Redesigning an antibody against a bacterial zinc ribbon protein

The target is a putative zinc ribbon domain-containing protein from bacteria: MHNNTCLACGMPLNDKSDFGMKNEQGSFCKHCITPDQKVKSCEEIFNGGVQFFMTAIPGTEKNFAERIVRKNMNNLPYWKKNKSLCLKGAIATDKEFQEILSKLG

The starting antibody Fv, with heavy (HC) and light (LC) chains each numbered sequentially: VH: EVQLVQSGAEVKKPGESLKISCKGSGYIFEDDRIGWVRQMPGKGLEWMGIILIDLDYKRYSPSFQGQVTISADKSITTAYLQWSSLKASDTAMYYCARSTGPNPTSVLHWGQGTLVTVSS VL: DIVMTQTPLSSPVTLGQPASISCRSSQSSVNGFVKIRFYWLQQRPGQPPRLLIYETSNRASGVPDRFSGSGAGTDFTLKISRVEAEDVGVYYCMQYYVQRFTFGGGTKVEIK

The two are predicted to dock like this:
């Protein structure tokens, strides 16, 4: 079964309440969309992701969370097409990313 | 076929140490997640903590952080729960519960329980 | 902290009649890669808990179809369409999120 995920943050879209917008590029979750149905800024989505990892996995350092989010967002279709300076910087390794996903599951 | 077999009942005195075990058998996934649950006599279920065995990553309920140690030996797919100094209030049934993979969407297997009695 | 509020605490039921158990989670939404997952457990007298319902509405293997789960948001329900003697025990709702299990207080189902 293919995975339906938000193009901007990678959140799974398994429930009607998860969706915020659909356009010719694909689907976006409600947390990545402004009230007037535009994709939030890179900085807003990035900072939300950093806060998510630090909150969900206590003890996660900010610098590490930032590297995880950069790896995630840089690999998403929306940010591959819409390059942003907010995602410039060190990224997590594949091993680090897989381990963090394991700790979430 | 999957089974979780816990170590036998224990009768202990306050101040003594104890380590109980939970061994998986049958088909074992490398991504095993073993949680520990306390049930005091006549009471409900309380989550104590979990270990992701492959990563040796532990997470404790705030109520149990610093009170117990969760560990595992991957080579024999066994998880452990241990106390350095038992109290009478530790008298309870202790269960281990298993889920598989990073997305535990379908199955929880429960051990048979280990009764721990702590009295003078 | 997440709180799971389960009602009723006790459900005495005449054999063959339905029973309904409710559970409410204090946690309604999440941000990020994982979703909250919801479960029902049964603990018969003198036995370990066993899984009845996973992910809100899916019956675990070997669970009779008289058991059904439903729910949305923070409100979840377990129904037993026709209670049998073997259904006596304590039922727990359980929430799983980011390596944390949270249990409801339990509902004792008994035959009156």
């Amino acid at each position: 079964m293919h995975n339906n995920t938000c193009l901007a943050c990678g959140m799974p879209l398994n429930d009607k309440s998860d969706f915020g917008m659909k356009n010719e590029q694909g689907s976006f979750c409600k947390h990545c969309i402004t009230p007037d149905q535009k994709v939030k800024s890179c900085e807003e989505i990035f900072n939300g992701g950093v806060q998510f990892f630090m909150t969900a996995i206590p003890g996660t350092e900010k610098n590490f969370a930032e590297r995880i989010v950069r790896k995630n967002m840089n690999n998403l279709p929306y940010w591959k097409k819409n390059k942003s300076l907010c995602l410039k910087g060190a990224i997590a390794t594949d091993k680090e990313f897989q381990e963090i996903l394991s700790k979430l599951g | 076929e999957v089974q979780l077999v816990q170590s036998g009942a224990e009768v202990k005195k306050p101040g003594e140490s104890l380590k109980i075990s939970c061994k998986g058998s049958g088909y074992i996934f490398e991504d095993d997640r073993i949680g520990w649950v306390r049930q005091m006599p006549g009471k409900g279920l309380e989550w104590m903590g979990i270990i992701l065995i492959d990563l040796d990553y532990k997470r404790y309920s705030p109520s149990f952080q610093g009170q117990v140690t969760i560990s595992a030996d991957k080579s024999i797919t066994t998880a452990y729960l241990q106390w350095s100094s038992l109290k009478a209030s530790d008298t309870a049934m202790y269960y281990c519960a298993r889920s598989t993979g990073p997305n535990p969407t379908s199955v929880l297997h429960w051990g048979q329980g280990t009764l721990v009695t702590v009295s003078s | 902290d997440i709180v799971m509020t389960q009602t009723p605490l006790s459900s005495p039921v005449t054999l063959g009649q339905p029973a309904s158990i409710s559970c409410r989670s204090s946690q309604s939404s999440v941000n990020g890669f994982v979703k909250i997952r919801f479960y029902w457990l049964q603990q018969r007298p003198g036995q370990p808990p066993r899984l009845l319902i996973y992910e809100t509405s899916n019956r675990a293997s070997g669970v009779p179809d008289r058991f059904s789960g439903s729910g949305a948001g923070t409100d979840f329900t377990l129904k037993i369409s026709r209670v049998e003697a073997e259904d006596v025990g304590v039922y727990y709702c359980m929430q799983y999120y980011v390596q944390r299990f949270t249990f409801g207080g339990g509902t004792k189902v008994e035959i009156k």

All structures and outcomes described here are computed predictions, not laboratory measurements.

1. Q: What does LC Q99→A do? A: It is predicted to improve binding and becomes the running best. Glutamine hydrogen-bonds to the backbone of target S102, K103 and G105, whereas alanine only grazes this tail. Elsewhere, HC Y57 meets target I57 and LC K35 forms a salt bridge with target D15, so the smaller side chain may let the antibody settle better.

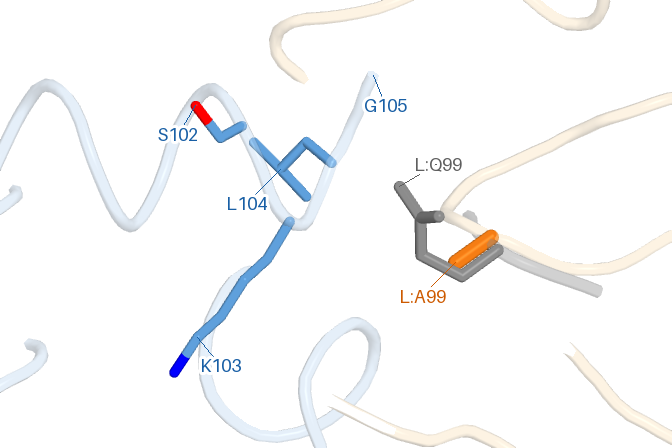
LC Q99→A beside target S102 to G105, with the old side chain gray, the new one orange and target residues blue. Each close-up shows one of several predicted models, with close polar atoms joined by dashes; the text counts only contacts that most of the models share.

2. Q: How does HC R33→H fare? A: Predicted affinity is far lower, so arginine stays. It hydrogen-bonds to the backbone of target S102 and G105, a span the shorter histidine may be unable to cover. The mutant cannot be placed reliably on the target.

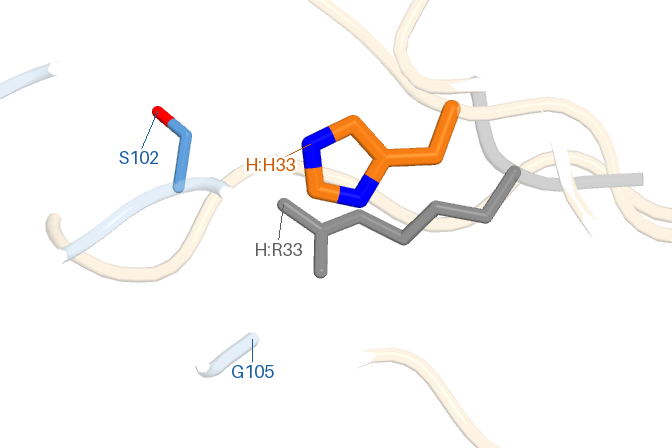
HC R33→H with target S102 and G105.

3. Q: What follows from LC F33→Q? A: The mutation is predicted to impair binding and is dropped. Phenylalanine lies against target F52, F53, N72, F97, L101 and L104. Polar glutamine probably suits this largely hydrophobic patch poorly, though its binding position is uncertain.

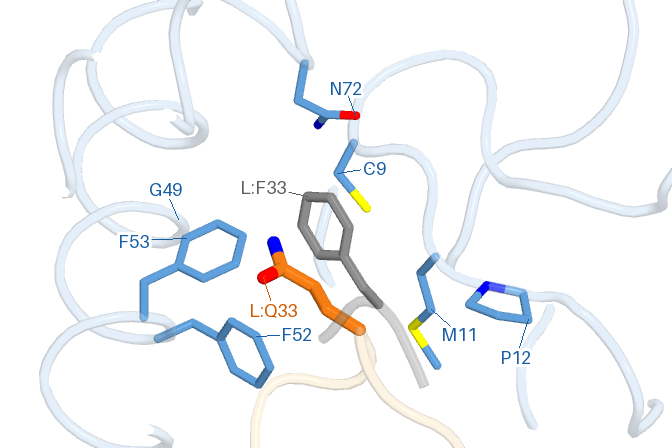
LC F33→Q overlaid on the earlier pose, near target F52, F53 and N72.

4. Q: And LC Y96→S? A: Predicted affinity is about level, and the running best stands. Serine gives up the tyrosine's contact and hydrogen bond with target G105. Gains elsewhere, including a backbone hydrogen bond between LC V98 and target L104, may compensate.

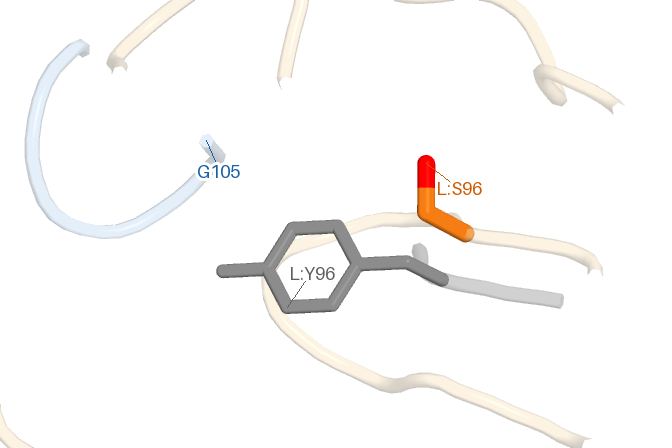
LC Y96→S next to target G105.

5. Q: What comes of HC P102→V? A: The modelled interface is about as good as before, and proline stays. Proline only brushes target G105 and valine makes no lasting contact, so little seems at stake locally, although LC K35 loses its salt bridge to target D15.

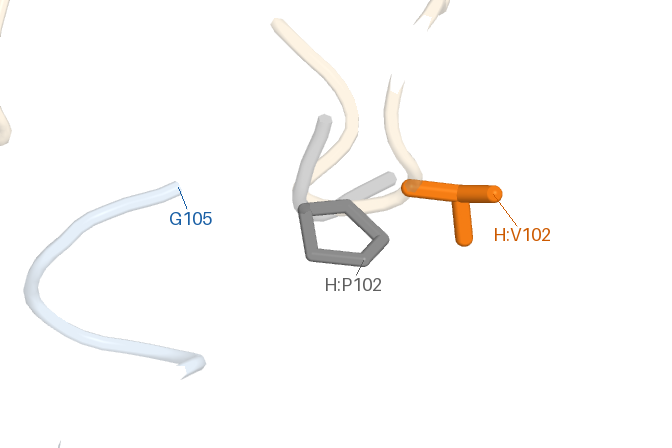
HC P102→V with target G105.

6. Q: How do HC L55→H and LC F33→Y work together? A: Predicted binding hardly moves, and neither is kept. Leucine rests against target E99 and K103, while histidine hydrogen-bonds to target E99 and S102. Tyrosine retains target F52, F53 and N72 and adds G49, but loses F97, L101 and L104. The gains and losses may cancel.

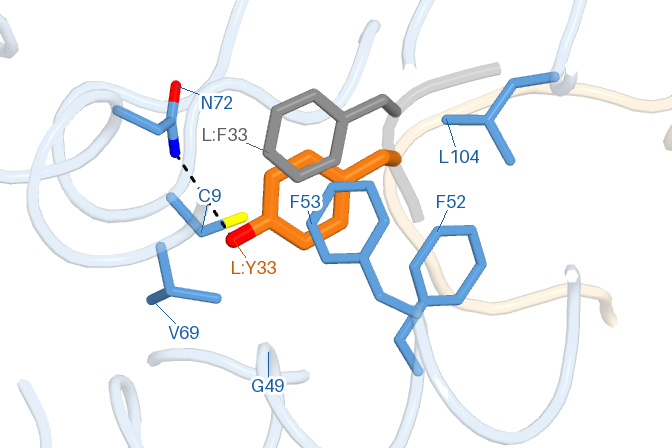
LC F33→Y among target G49, F52, F53, N72 and L104.

7. Q: What about LC G32→E with LC V98→Q? A: The pair is predicted to diminish binding sharply and is discarded. Glycine sits lightly by target M11, P12 and F52, and valine touches target L104. Larger, polar side chains may fit badly against these nonpolar surfaces, but no dependable structure emerges to show which is responsible.

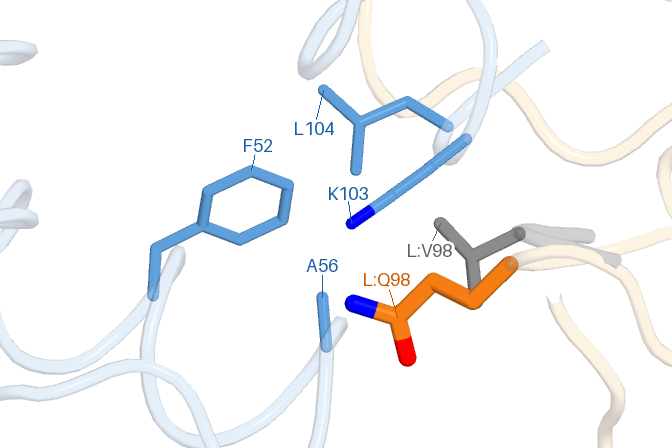
LC V98→Q overlaid on the earlier pose, with target F52, A56, K103 and L104.

8. Q: Where do HC L55→Y and LC V34→M lead? A: Predicted affinity is lower, so the running best is unchanged. The original leucine contacts target E99 and K103, and the valine target L104. Extra bulk could crowd either site, though the mutant's placement is too uncertain to tell.

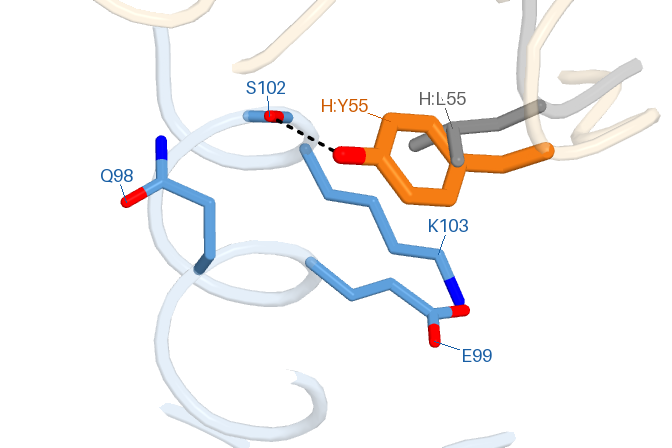
HC L55→Y near target Q98, E99, S102 and K103.

9. Q: What happens with HC S99→K and LC V98→G? A: The modelled interface improves, and both carry forward. Serine has no stable contact, but lysine reaches the backbone of target G105. Glycine trades valine's packing against target L104 for a hydrogen bond between their backbones, while LC A99 bonds similarly to target K103. A closer hold on the tail may outweigh the loss of LC K35's salt bridges to target D15 and D18, though neither mutation can take sole credit.

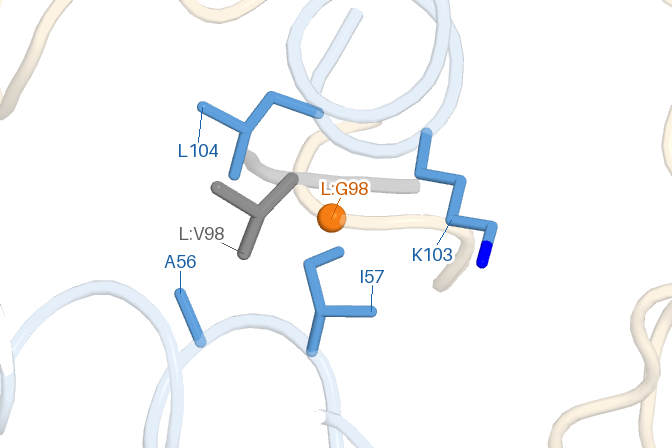
LC V98→G with target A56, I57, K103 and L104.

10. Q: What is the effect of LC Y97→L? A: It is predicted to impair binding, and tyrosine remains. Tyrosine leans on target L104, whereas leucine meets target F52 and A56. The antibody shifts, separating HC Y57 from target I57 and P58, and LC F33 from target F52. The tyrosine may therefore help set the binding orientation.

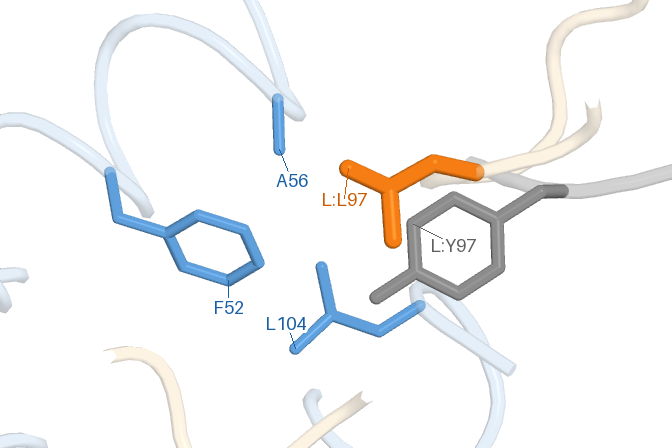
LC Y97→L beside target F52, A56 and L104.

11. Q: And LC Y96→S combined with LC Y97→F? A: The modelled interface deteriorates, so both are dropped. Serine keeps only a trace of the contact with target G105, and phenylalanine meets target F52 instead of L104. HC Y57 again loses target I57 and P58. This echo of step 10 suggests a role for LC position 97 without isolating it.

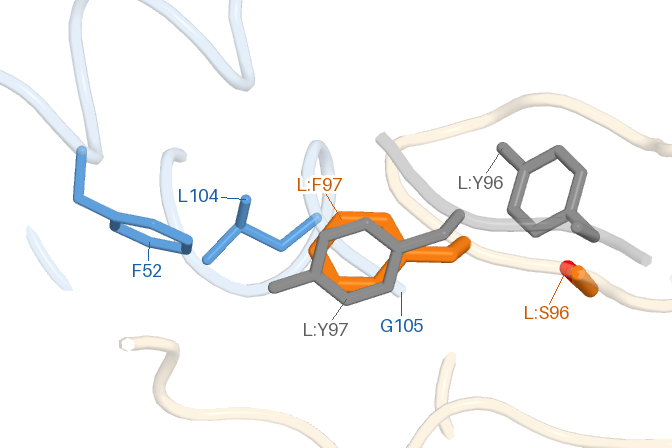
LC Y96→S and LC Y97→F with target F52, L104 and G105.

12. Q: How do LC G32→P and LC F33→Y fare? A: Together they are predicted to boost binding and join the running best. Where glycine only skims the surface, proline nestles against target C9, G10 and M11. Tyrosine keeps target F52, F53, N72 and L101 and adds F97 and L104. Proline may shape the loop to seat the ring differently than in step 6, but their contributions cannot be separated.

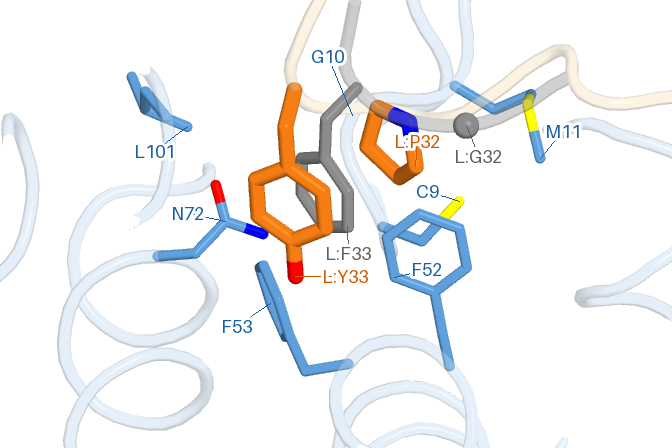
LC G32→P and LC F33→Y near target C9 to M11, F52, F53, N72 and L101.

13. Q: What does HC R33→H do in the present design? A: Predicted affinity is higher, and the mutation is kept. Arginine here bonds only to target S102, and histidine preserves the hydrogen bond to its backbone. HC L52 gains contact with target S102, HC P102 with target L101, and LC R37 with target G105. The reversal from step 2 may arise because HC K99 now holds target G105, making arginine's reach unnecessary.

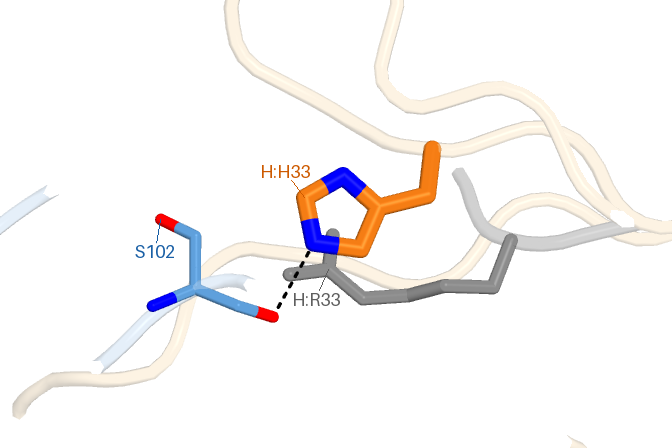
HC R33→H beside target S102.

14. Q: What about LC Y33→L with LC Y97→I? A: The modelled interface deteriorates badly, and both tyrosines stay. LC Y33 covers the patch around target F52 and F53, while LC Y97 touches target A56 and L104. Smaller aliphatic side chains may not fill the space the rings occupy, although the variant has no trustworthy pose.

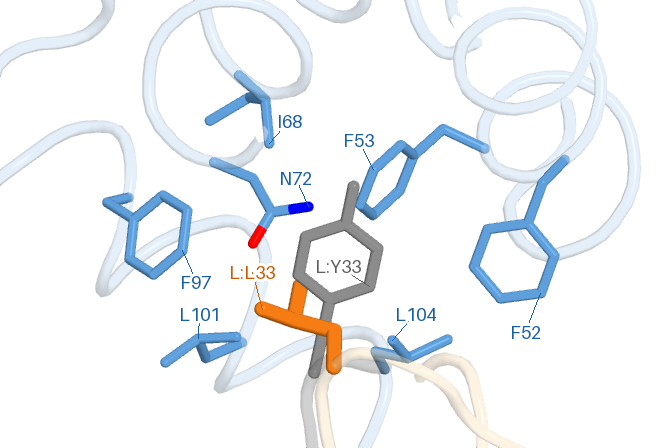
LC Y33→L overlaid on the earlier pose, among target F52, F53, F97, L101 and L104.

15. Q: What follows from LC Y97→W and LC A99→E? A: They are predicted to impair binding severely and are set aside. Tryptophan may be too large for tyrosine's place by target A56 and L104. Glutamate puts bulk and charge where alanine hugs target K103 and bonds to its backbone. With the binding geometry unresolved, either could be the cause.

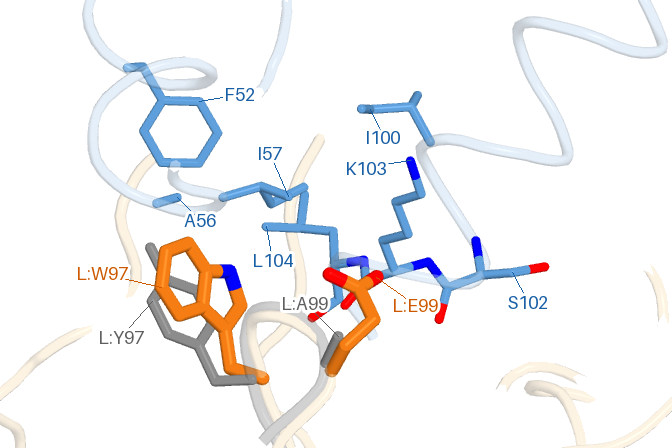
LC Y97→W and LC A99→E overlaid on the earlier pose, near target F52, A56, K103 and L104.

16. Q: How does HC P102→D turn out? A: Predicted affinity is much lower, so proline is retained. Unlike in step 5, proline now rests against target L101 and S102. Aspartate makes no persistent contact, and HC L52 loses target S102 too. A charged group probably substitutes poorly for this nonpolar ring.

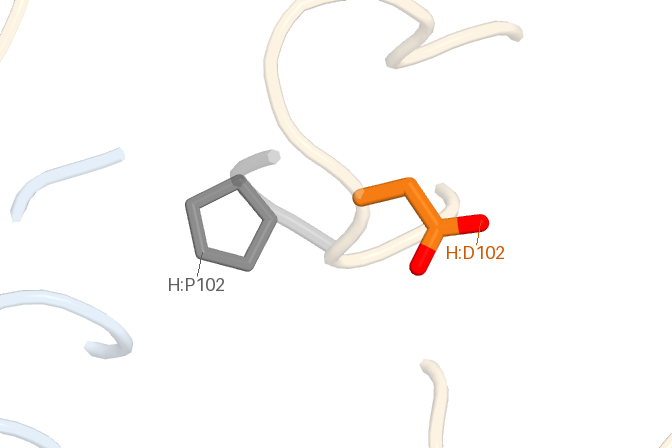
HC P102→D, with the previous binder overlaid on the new pose.

17. Q: What do LC V30→H and LC R100→L bring? A: Predicted binding is essentially unchanged, and neither is adopted. Histidine keeps valine's contact with target P12, adds target M11, and hydrogen-bonds to target D18 and the P12 backbone. Neither residue at LC position 100 engages the target steadily. The contacts do not explain the lack of gain.

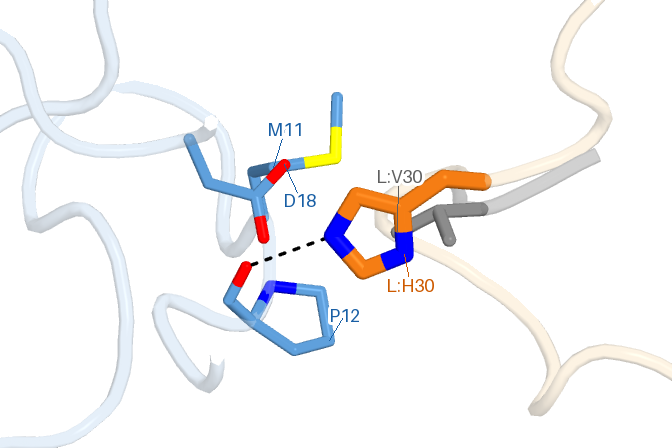
LC V30→H with target M11, P12 and D18.

18. Q: What happens with HC L52→W and HC L55→I? A: The pair is predicted to diminish binding greatly and is rejected. HC L52 lies against target S102 and K103, and HC L55 against target E99. A large ring or altered branching might disturb the fit along this helix, but the mutant cannot be positioned with confidence.

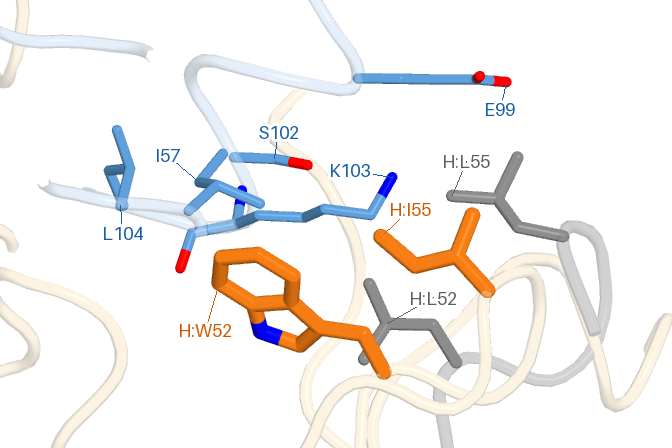
HC L52→W and HC L55→I near target E99, S102 and K103.

The overall best is the design from step 13, with a confidently modelled interface and far higher predicted affinity than the start. It carries HC R33→H and S99→K, plus LC G32→P, F33→Y, V98→G and Q99→A.

Its sequence is: VH: EVQLVQSGAEVKKPGESLKISCKGSGYIFEDDHIGWVRQMPGKGLEWMGIILIDLDYKRYSPSFQGQVTISADKSITTAYLQWSSLKASDTAMYYCARKTGPNPTSVLHWGQGTLVTVSS VL: DIVMTQTPLSSPVTLGQPASISCRSSQSSVNPYVKIRFYWLQQRPGQPPRLLIYETSNRASGVPDRFSGSGAGTDFTLKISRVEAEDVGVYYCMQYYGARFTFGGGTKVEIK

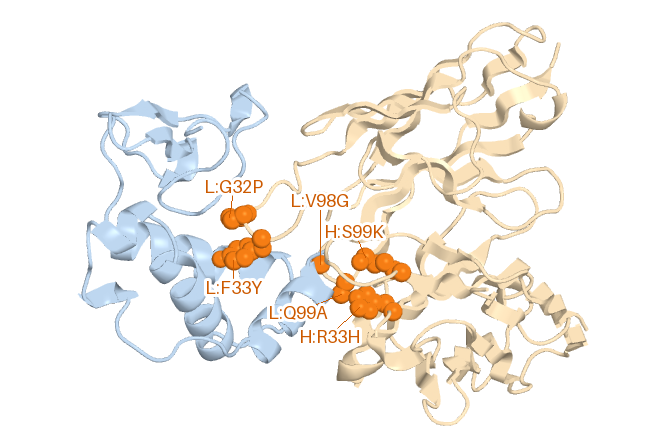
The final complex, with the target pale blue, the antibody pale orange and side chains that differ from the start as orange spheres.

What does this target want from a binder? The predictions favor a close grip on its tail, S102 to G105, largely through hydrogen bonds to the backbone. Small LC G98 and A99 bond through their own backbones, while HC H33, HC K99, LC R37 and LC Y96 supply polar side chains. Histidine at HC position 33 is favored only in the later design, where HC K99 is present. Medium-sized nonpolar residues, HC L52, L55 and P102, line the target's last helix.

The predictions also favor an aromatic ring at LC position 33 against target F52, F53, F97, L101 and L104. In the best design, LC P32 sits beside it against target C9 to M11, and LC position 97 keeps its tyrosine.

They argue against glutamine at LC position 33, aspartate at HC position 102 and replacing LC Y97. Added bulk or charge at LC positions 98 and 99, or large rings at HC positions 52 and 55, also look unfavorable, though that evidence comes mostly from paired mutations.